Substitutions in a minibinder against a Myxococcota (2Fe-2S)-binding protein

The target is a (2Fe-2S)-binding protein from Myxococcota.

Target sequence: MTTIRFEPANYEVKDVAPGTALVDVTDEHPGAEVPFSCRSASCGTCRIEIVEGAEGLSEIDDDEQDVLDIFGNEPRVRLCCQTKLVKDVPRLVVRVCDPD

Starting minibinder: SNMSPLERAKKELEEVVKEADKVKDEKARKKIKSAKKDGYEFLKELEKMDPKDDPREYKLYMSALIGDIVFLIKIAERMKKKNN

A model of the two together, with the target as the first chain:
Amino acid sequence: MTTIRFEPANYEVKDVAPGTALVDVTDEHPGAEVPFSCRSASCGTCRIEIVEGAEGLSEIDDDEQDVLDIFGNEPRVRLCCQTKLVKDVPRLVVRVCDPD
Amino acid sequence: SNMSPLERAKKELEEVVKEADKVKDEKARKKIKSAKKDGYEFLKELEKMDPKDDPREYKLYMSALIGDIVFLIKIAERMKKKNN
């Protein structure tokens, strides 16, 4: 089970199991304050920086990588809508990227 | 007197769409089509919303609209460089 912390909202969701897509967490927990638009790797609205716990996350596929390339491949940045917890980590900390 | 943030975003979306529509790359055109659709949908929803009723939701929708605008700017800029 993993605790996920969302910044800058400073919101925590406890007891997240491996196999959980991050969009399912944020859909159930609007206090996480992650913005979404397309949900299909066709925009950069849900960009998050993985501050801690990246080793527990799904790999980046080609569709996600195409969008990240558009935004310059900043270190540790992913699309929240394409990110899944696949392995337990003590903590996963994500920070919402500024839209501009 | 002064344009609201939403009115400015609407104008910027309209302008960036014109530039993004010039892109010929087929993979980019699919992403542009999606971002255009979503951007206008968020704009339409934001025009119906009162920010005093749900300021958190309004902020999230504005962030989504701005995110679509920024994406359209960046993909158009990237495709111009590829065509040179």

Every structure and outcome described here comes from computational prediction, and none has been checked by experiment.

The first variant, R56->E/D68->Y, changes helix 3 of the binder, where R56 lies against target E33 and D68 hydrogen-bonds to target S37. Relative to the starting design, which serves as the baseline, it is predicted to impair binding. Its position on the target is too uncertain to assign contacts. Repulsion from E33 or loss of the S37 bond could be responsible.

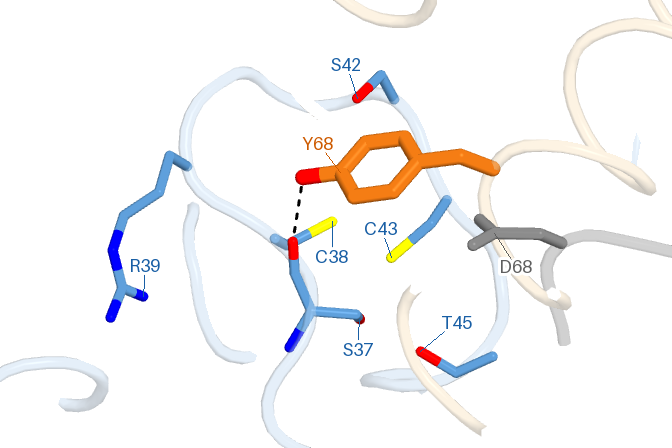
D68->Y near target S37, C38 and T45, with the old side chain in gray, the new one in orange and target residues in blue. Only one of the repeated predictions is pictured each time, with dashes for its possible hydrogen bonds; some don't hold up in repeat predictions, and the text doesn't count them.

G67->S/V70->K alters two helix 3 residues that graze the target, G67 at T45 and P99, and V70 at F71, P99 and D100. The pair is predicted to impair binding. No reliable binding geometry emerges, so crowding by the longer side chains is only a possibility.

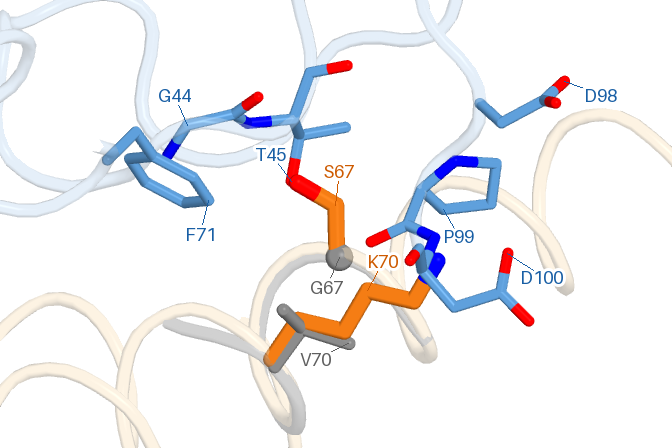
G67->S/V70->K laid onto the baseline pose, near target T45, F71, P99 and D100.

K74->D replaces a helix 3 lysine that rests on target F71. This substitution is predicted to impair binding, and it leaves the binder's placement uncertain. Aspartate lacks the hydrocarbon stretch that lysine can lay against a ring, and its charge probably suits this acidic target surface poorly.

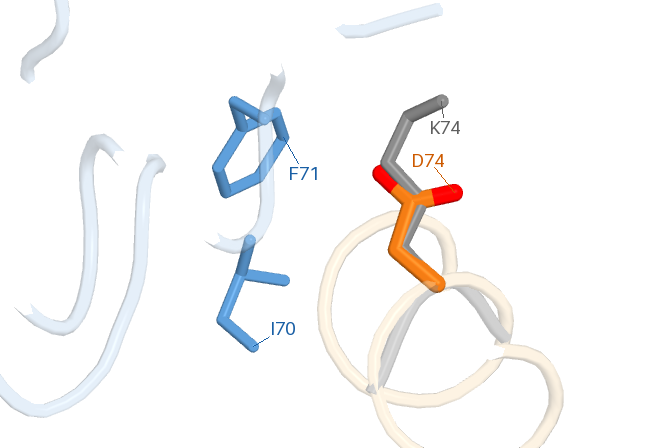
K74->D overlaid on the baseline pose beside target I70 and F71.

In R56->W/I75->V, the binder exchanges the arginine beside target E33 and a helix 3 isoleucine that touches target I70. Impaired binding is predicted, again without a dependable model of the complex. Losing a positive charge near E33 may matter, as may shortening a hydrophobic contact.

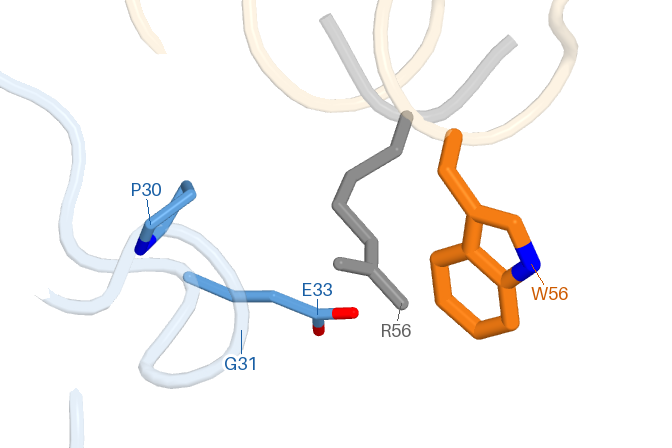
R56->W near target P30, G31 and E33.

R78->K acts near the end of helix 3, where the arginine lies against target D69 and I70 and hydrogen-bonds to the D69 backbone. Predicted binding is essentially unchanged. Lysine keeps the hydrogen bond and the I70 contact, which apparently suffices to match arginine. The starting design remains the baseline.

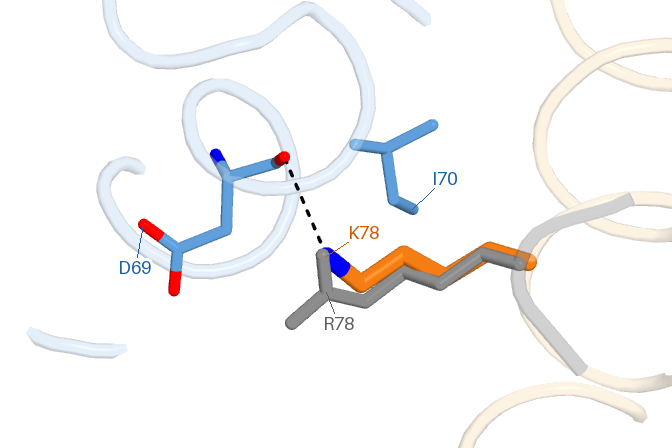
R78->K beside target D69 and I70.

S63->R/R78->Y changes that same arginine along with binder S63, which touches target P35 from helix 3. The variant is predicted to improve binding greatly and becomes the baseline. R63 reaches both P35 and P99 of the target and hydrogen-bonds to its C97 backbone, while Y78 covers target D69 and I70 without the former hydrogen bond. Bridging two target loops is a plausible source of the gain, although the substitutions are not tested separately.

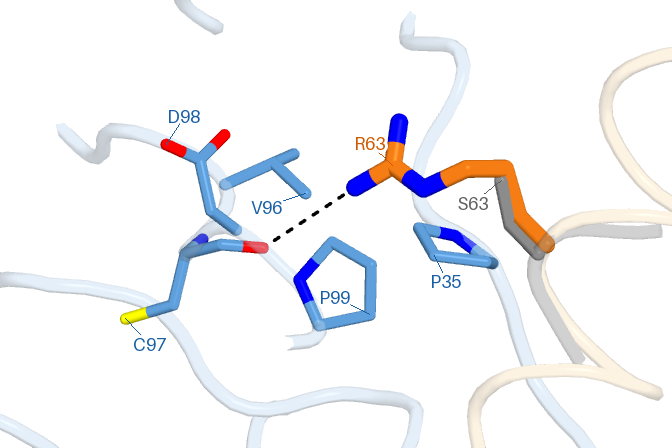
S63->R among target P35, C97 and P99.

K31->T/I75->V replaces a helix 2 lysine that hydrogen-bonds to the backbone of target A41, and the isoleucine on target I70. The combination is predicted to impair binding. T31 touches target S42 but lacks the bond, and V75 still meets I70. Threonine may be too short to reach A41, though the smaller valine could also contribute.

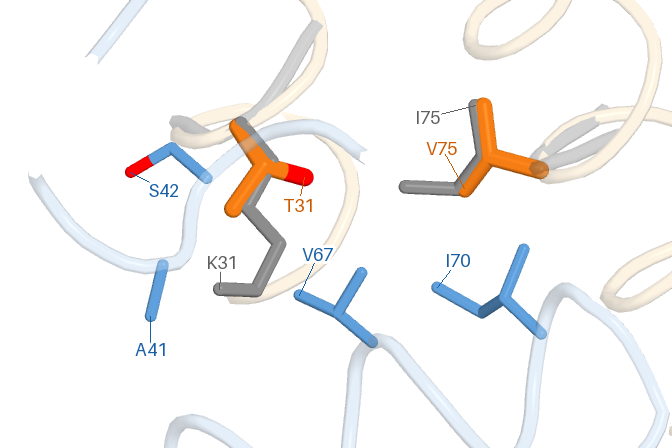
K31->T/I75->V with target A41, S42, V67 and I70.

L60->H exchanges a helix 3 leucine that sits against target E33 and P35. It makes little difference to predicted binding and is not kept. H60 only brushes target V34 and F36, but binder R63 gains a hydrogen bond to the target's E33 backbone, and binder A64 settles against target S37. These gains may offset the lost packing.

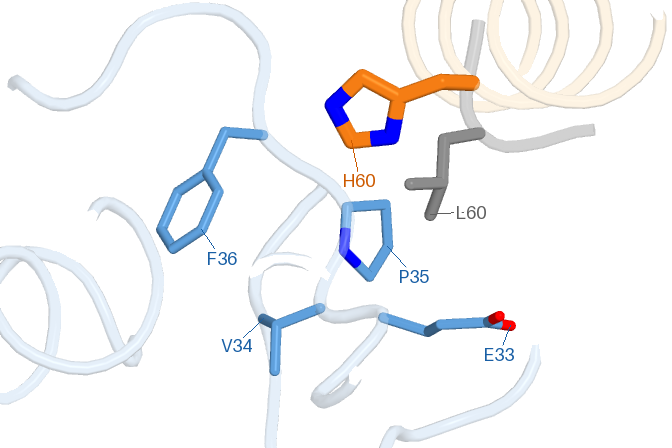
L60->H beside target E33, V34, P35 and F36.

Y78->V puts a small, branched side chain where the binder's ring covers target D69 and I70. This is predicted to impair binding. V78 reaches only I70, although binder V70 picks up target D100. Losing touch with D69 is the likely cost, since even the earlier lysine holds that residue through a hydrogen bond.

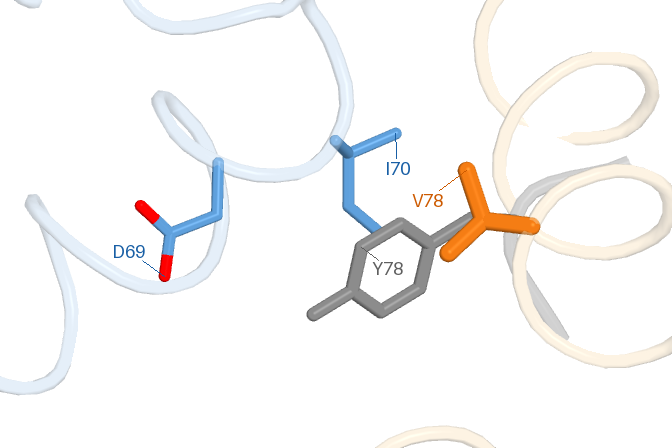
Y78->V next to target D69 and I70.

Y78->F removes just the hydroxyl from the same ring. Binding is predicted to stay about level, and the baseline retains tyrosine. F78 contacts both D69 and I70 of the target, suggesting that the ring does the work and the hydroxyl is dispensable.

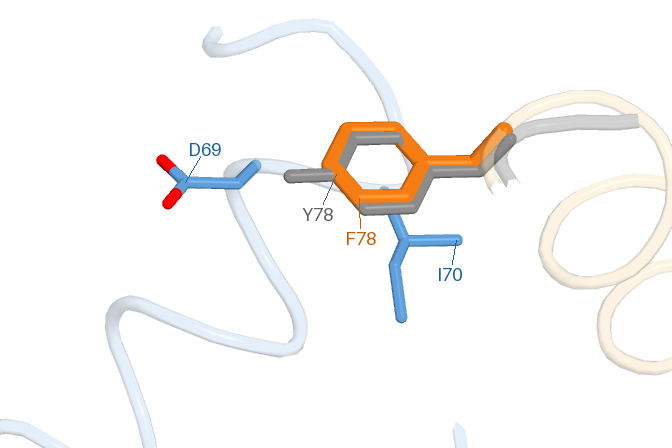
Y78->F alongside target D69 and I70.

K27->I/D68->S alters two polar links, the salt bridge from K27 in helix 2 to target D66 and the hydrogen bond from binder D68 to target S37. The variant is predicted to impair binding severely. I27 hardly reaches D66, and S68 makes no consistent contact. Binder F42 shifts from target S37 to F36, joined there by binder Y61, and binder S34 hydrogen-bonds to target S40. These new contacts apparently cannot replace the lost links, whose individual importance remains unresolved.

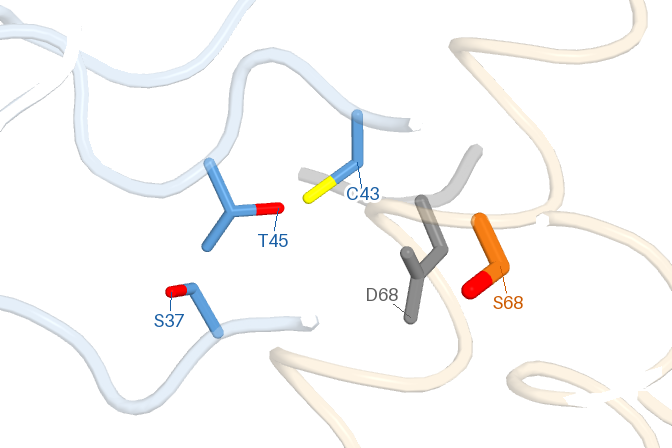
D68->S near target S37, C43 and T45.

D38->K/L60->Y replaces a helix 2 aspartate that skims target S37 and C38, together with the leucine on target E33 and P35. The pair is predicted to improve binding, and both substitutions enter the baseline. K38 still only skims the same residues, Y60 has no stable contact in this model, and binder V70 now meets target F71. The contacts do not clearly explain the gain.

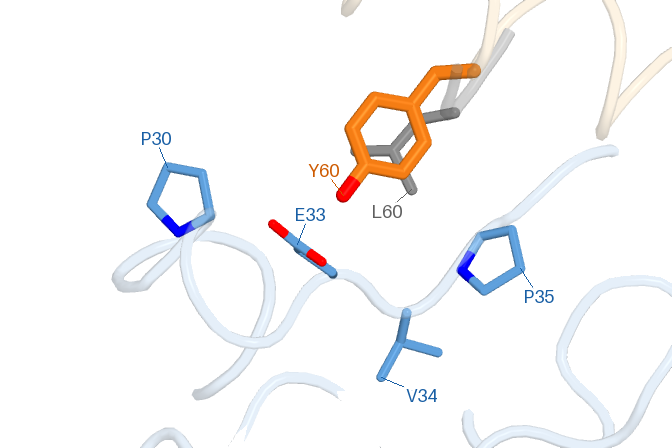
L60->Y near target P30, E33, V34 and P35.

K38->F changes the newly placed lysine, with its marginal approach to target S37 and C38. Improved binding is predicted, so F38 is carried forward. The ring lies against both residues, probably because its broad, nonpolar face covers this loop better than a flexible, charged side chain does.

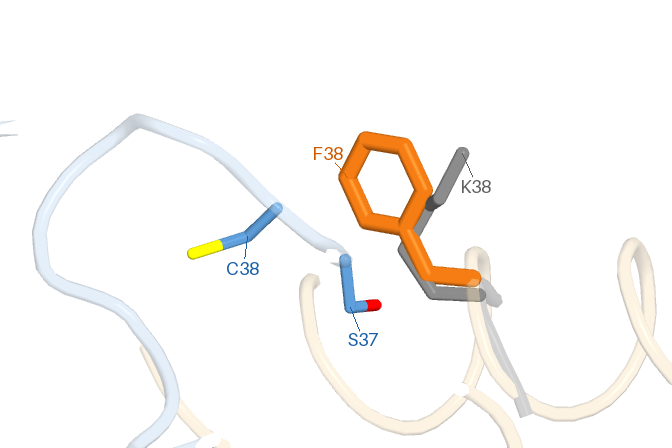
K38->F beside target S37 and C38.

K31->Q/Y78->W involves both interface helices. In the current baseline, K31 bonds to the target's A41 backbone and touches its S42 and V67, while Y78 covers its D69 and I70. The substitutions are predicted to impair binding sharply. Q31 makes only glancing contacts, and W78 keeps I70 but loses D69. Both changes echo earlier losses at these positions, so either could be responsible.

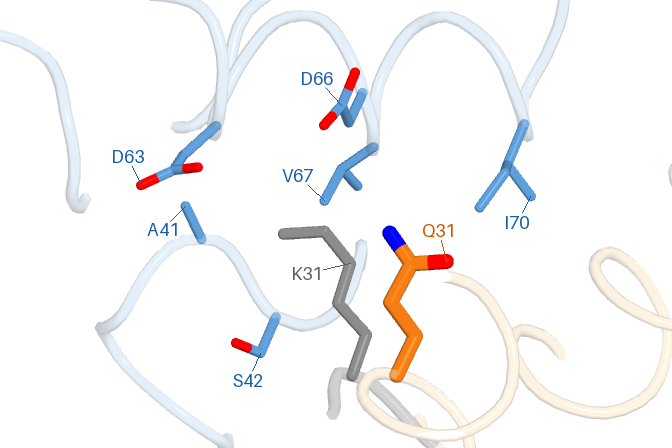
K31->Q among target A41, S42, D66 and V67.

F71->M replaces a helix 3 ring nestled among target S42, C43, V67, I70 and the target's own F71. Predicted binding holds roughly steady, and the baseline keeps phenylalanine. M71 retains only target C43 and F71, and binder K31 loses its contact with target S42. A flexible hydrophobic side chain seems adequate here despite its smaller footprint.

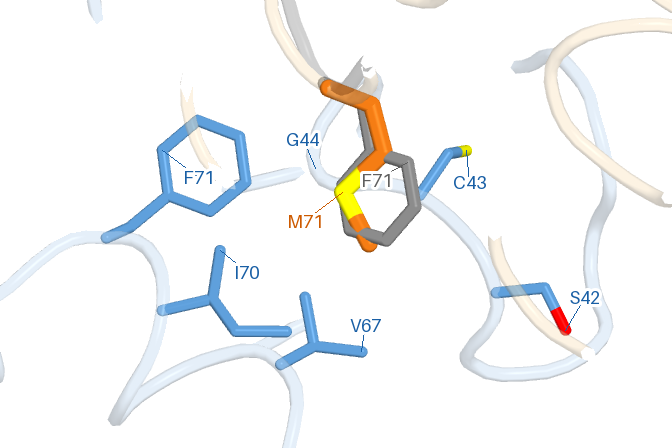
Binder F71->M among target S42, C43, V67, I70 and F71.

R63->K/K74->D changes the arginine spanning target P35, C97 and P99, and the lysine on target F71. The variant is predicted to impair binding substantially. K63 has no lasting contact, D74 scarcely reaches target I70 and F71, and binder I66 leaves target P99, although binder K31 gains a hydrogen bond to the backbone of target D63. Because K74->D is unfavorable by itself in the starting design, the loss cannot be assigned to the arginine alone.

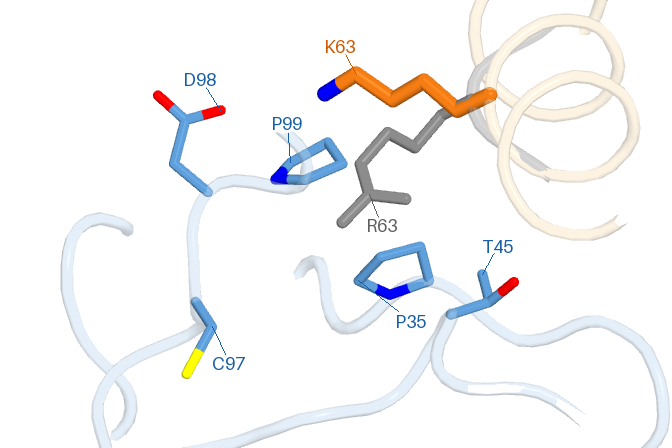
R63->K near target P35, C97 and P99.

The best design overall carries D38->F/L60->Y/S63->R/R78->Y and is predicted to bind far better than the start. In its confidently modelled interface, binder Y60 rests on target P35 and hydrogen-bonds to the target's F36 backbone, contacts not seen when tyrosine first enters.

Final sequence: SNMSPLERAKKELEEVVKEADKVKDEKARKKIKSAKKFGYEFLKELEKMDPKDDPREYKYYMRALIGDIVFLIKIAEYMKKKNN

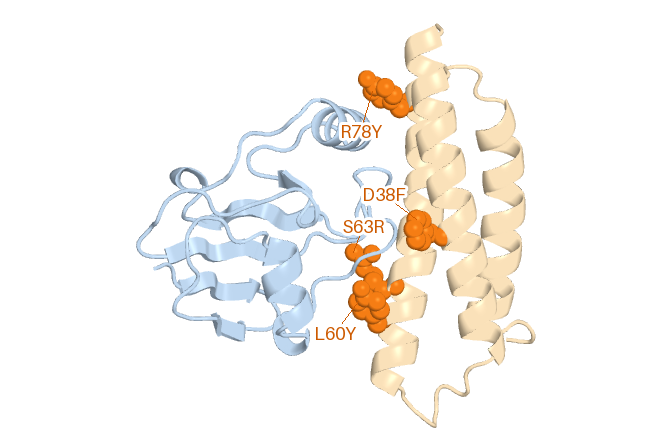
The final complex, with the target in pale blue, the binder in pale orange and side chains that differ from the start as orange spheres.

Against the target's loops, the predictions favor an aromatic ring at binder position 38 to cover target S37 and C38, the only gain traced to a single substitution. They also favor designs with arginine at 63 to span target P35 and P99, and tyrosine at 60, though each arrives with a second change. Binder K31 and D68 supply hydrogen bonds to target A41 and S37, while binder F42, I66 and V70 add nonpolar packing.

Along the target's helix, the favored binder pairs K27 with target D66, lays K74 on target F71 and sets I75 against target I70. Binder position 71 accepts hydrophobic phenylalanine or methionine, and position 78 suits tyrosine or phenylalanine across target D69 and I70. The predictions argue against aspartate at 74 and valine at 78. With less certainty, since the evidence comes from paired substitutions, they also discourage replacing binder K27, K31, R56, R63 or D68, enlarging G67 or V70, shortening I75, or placing tryptophan at 78.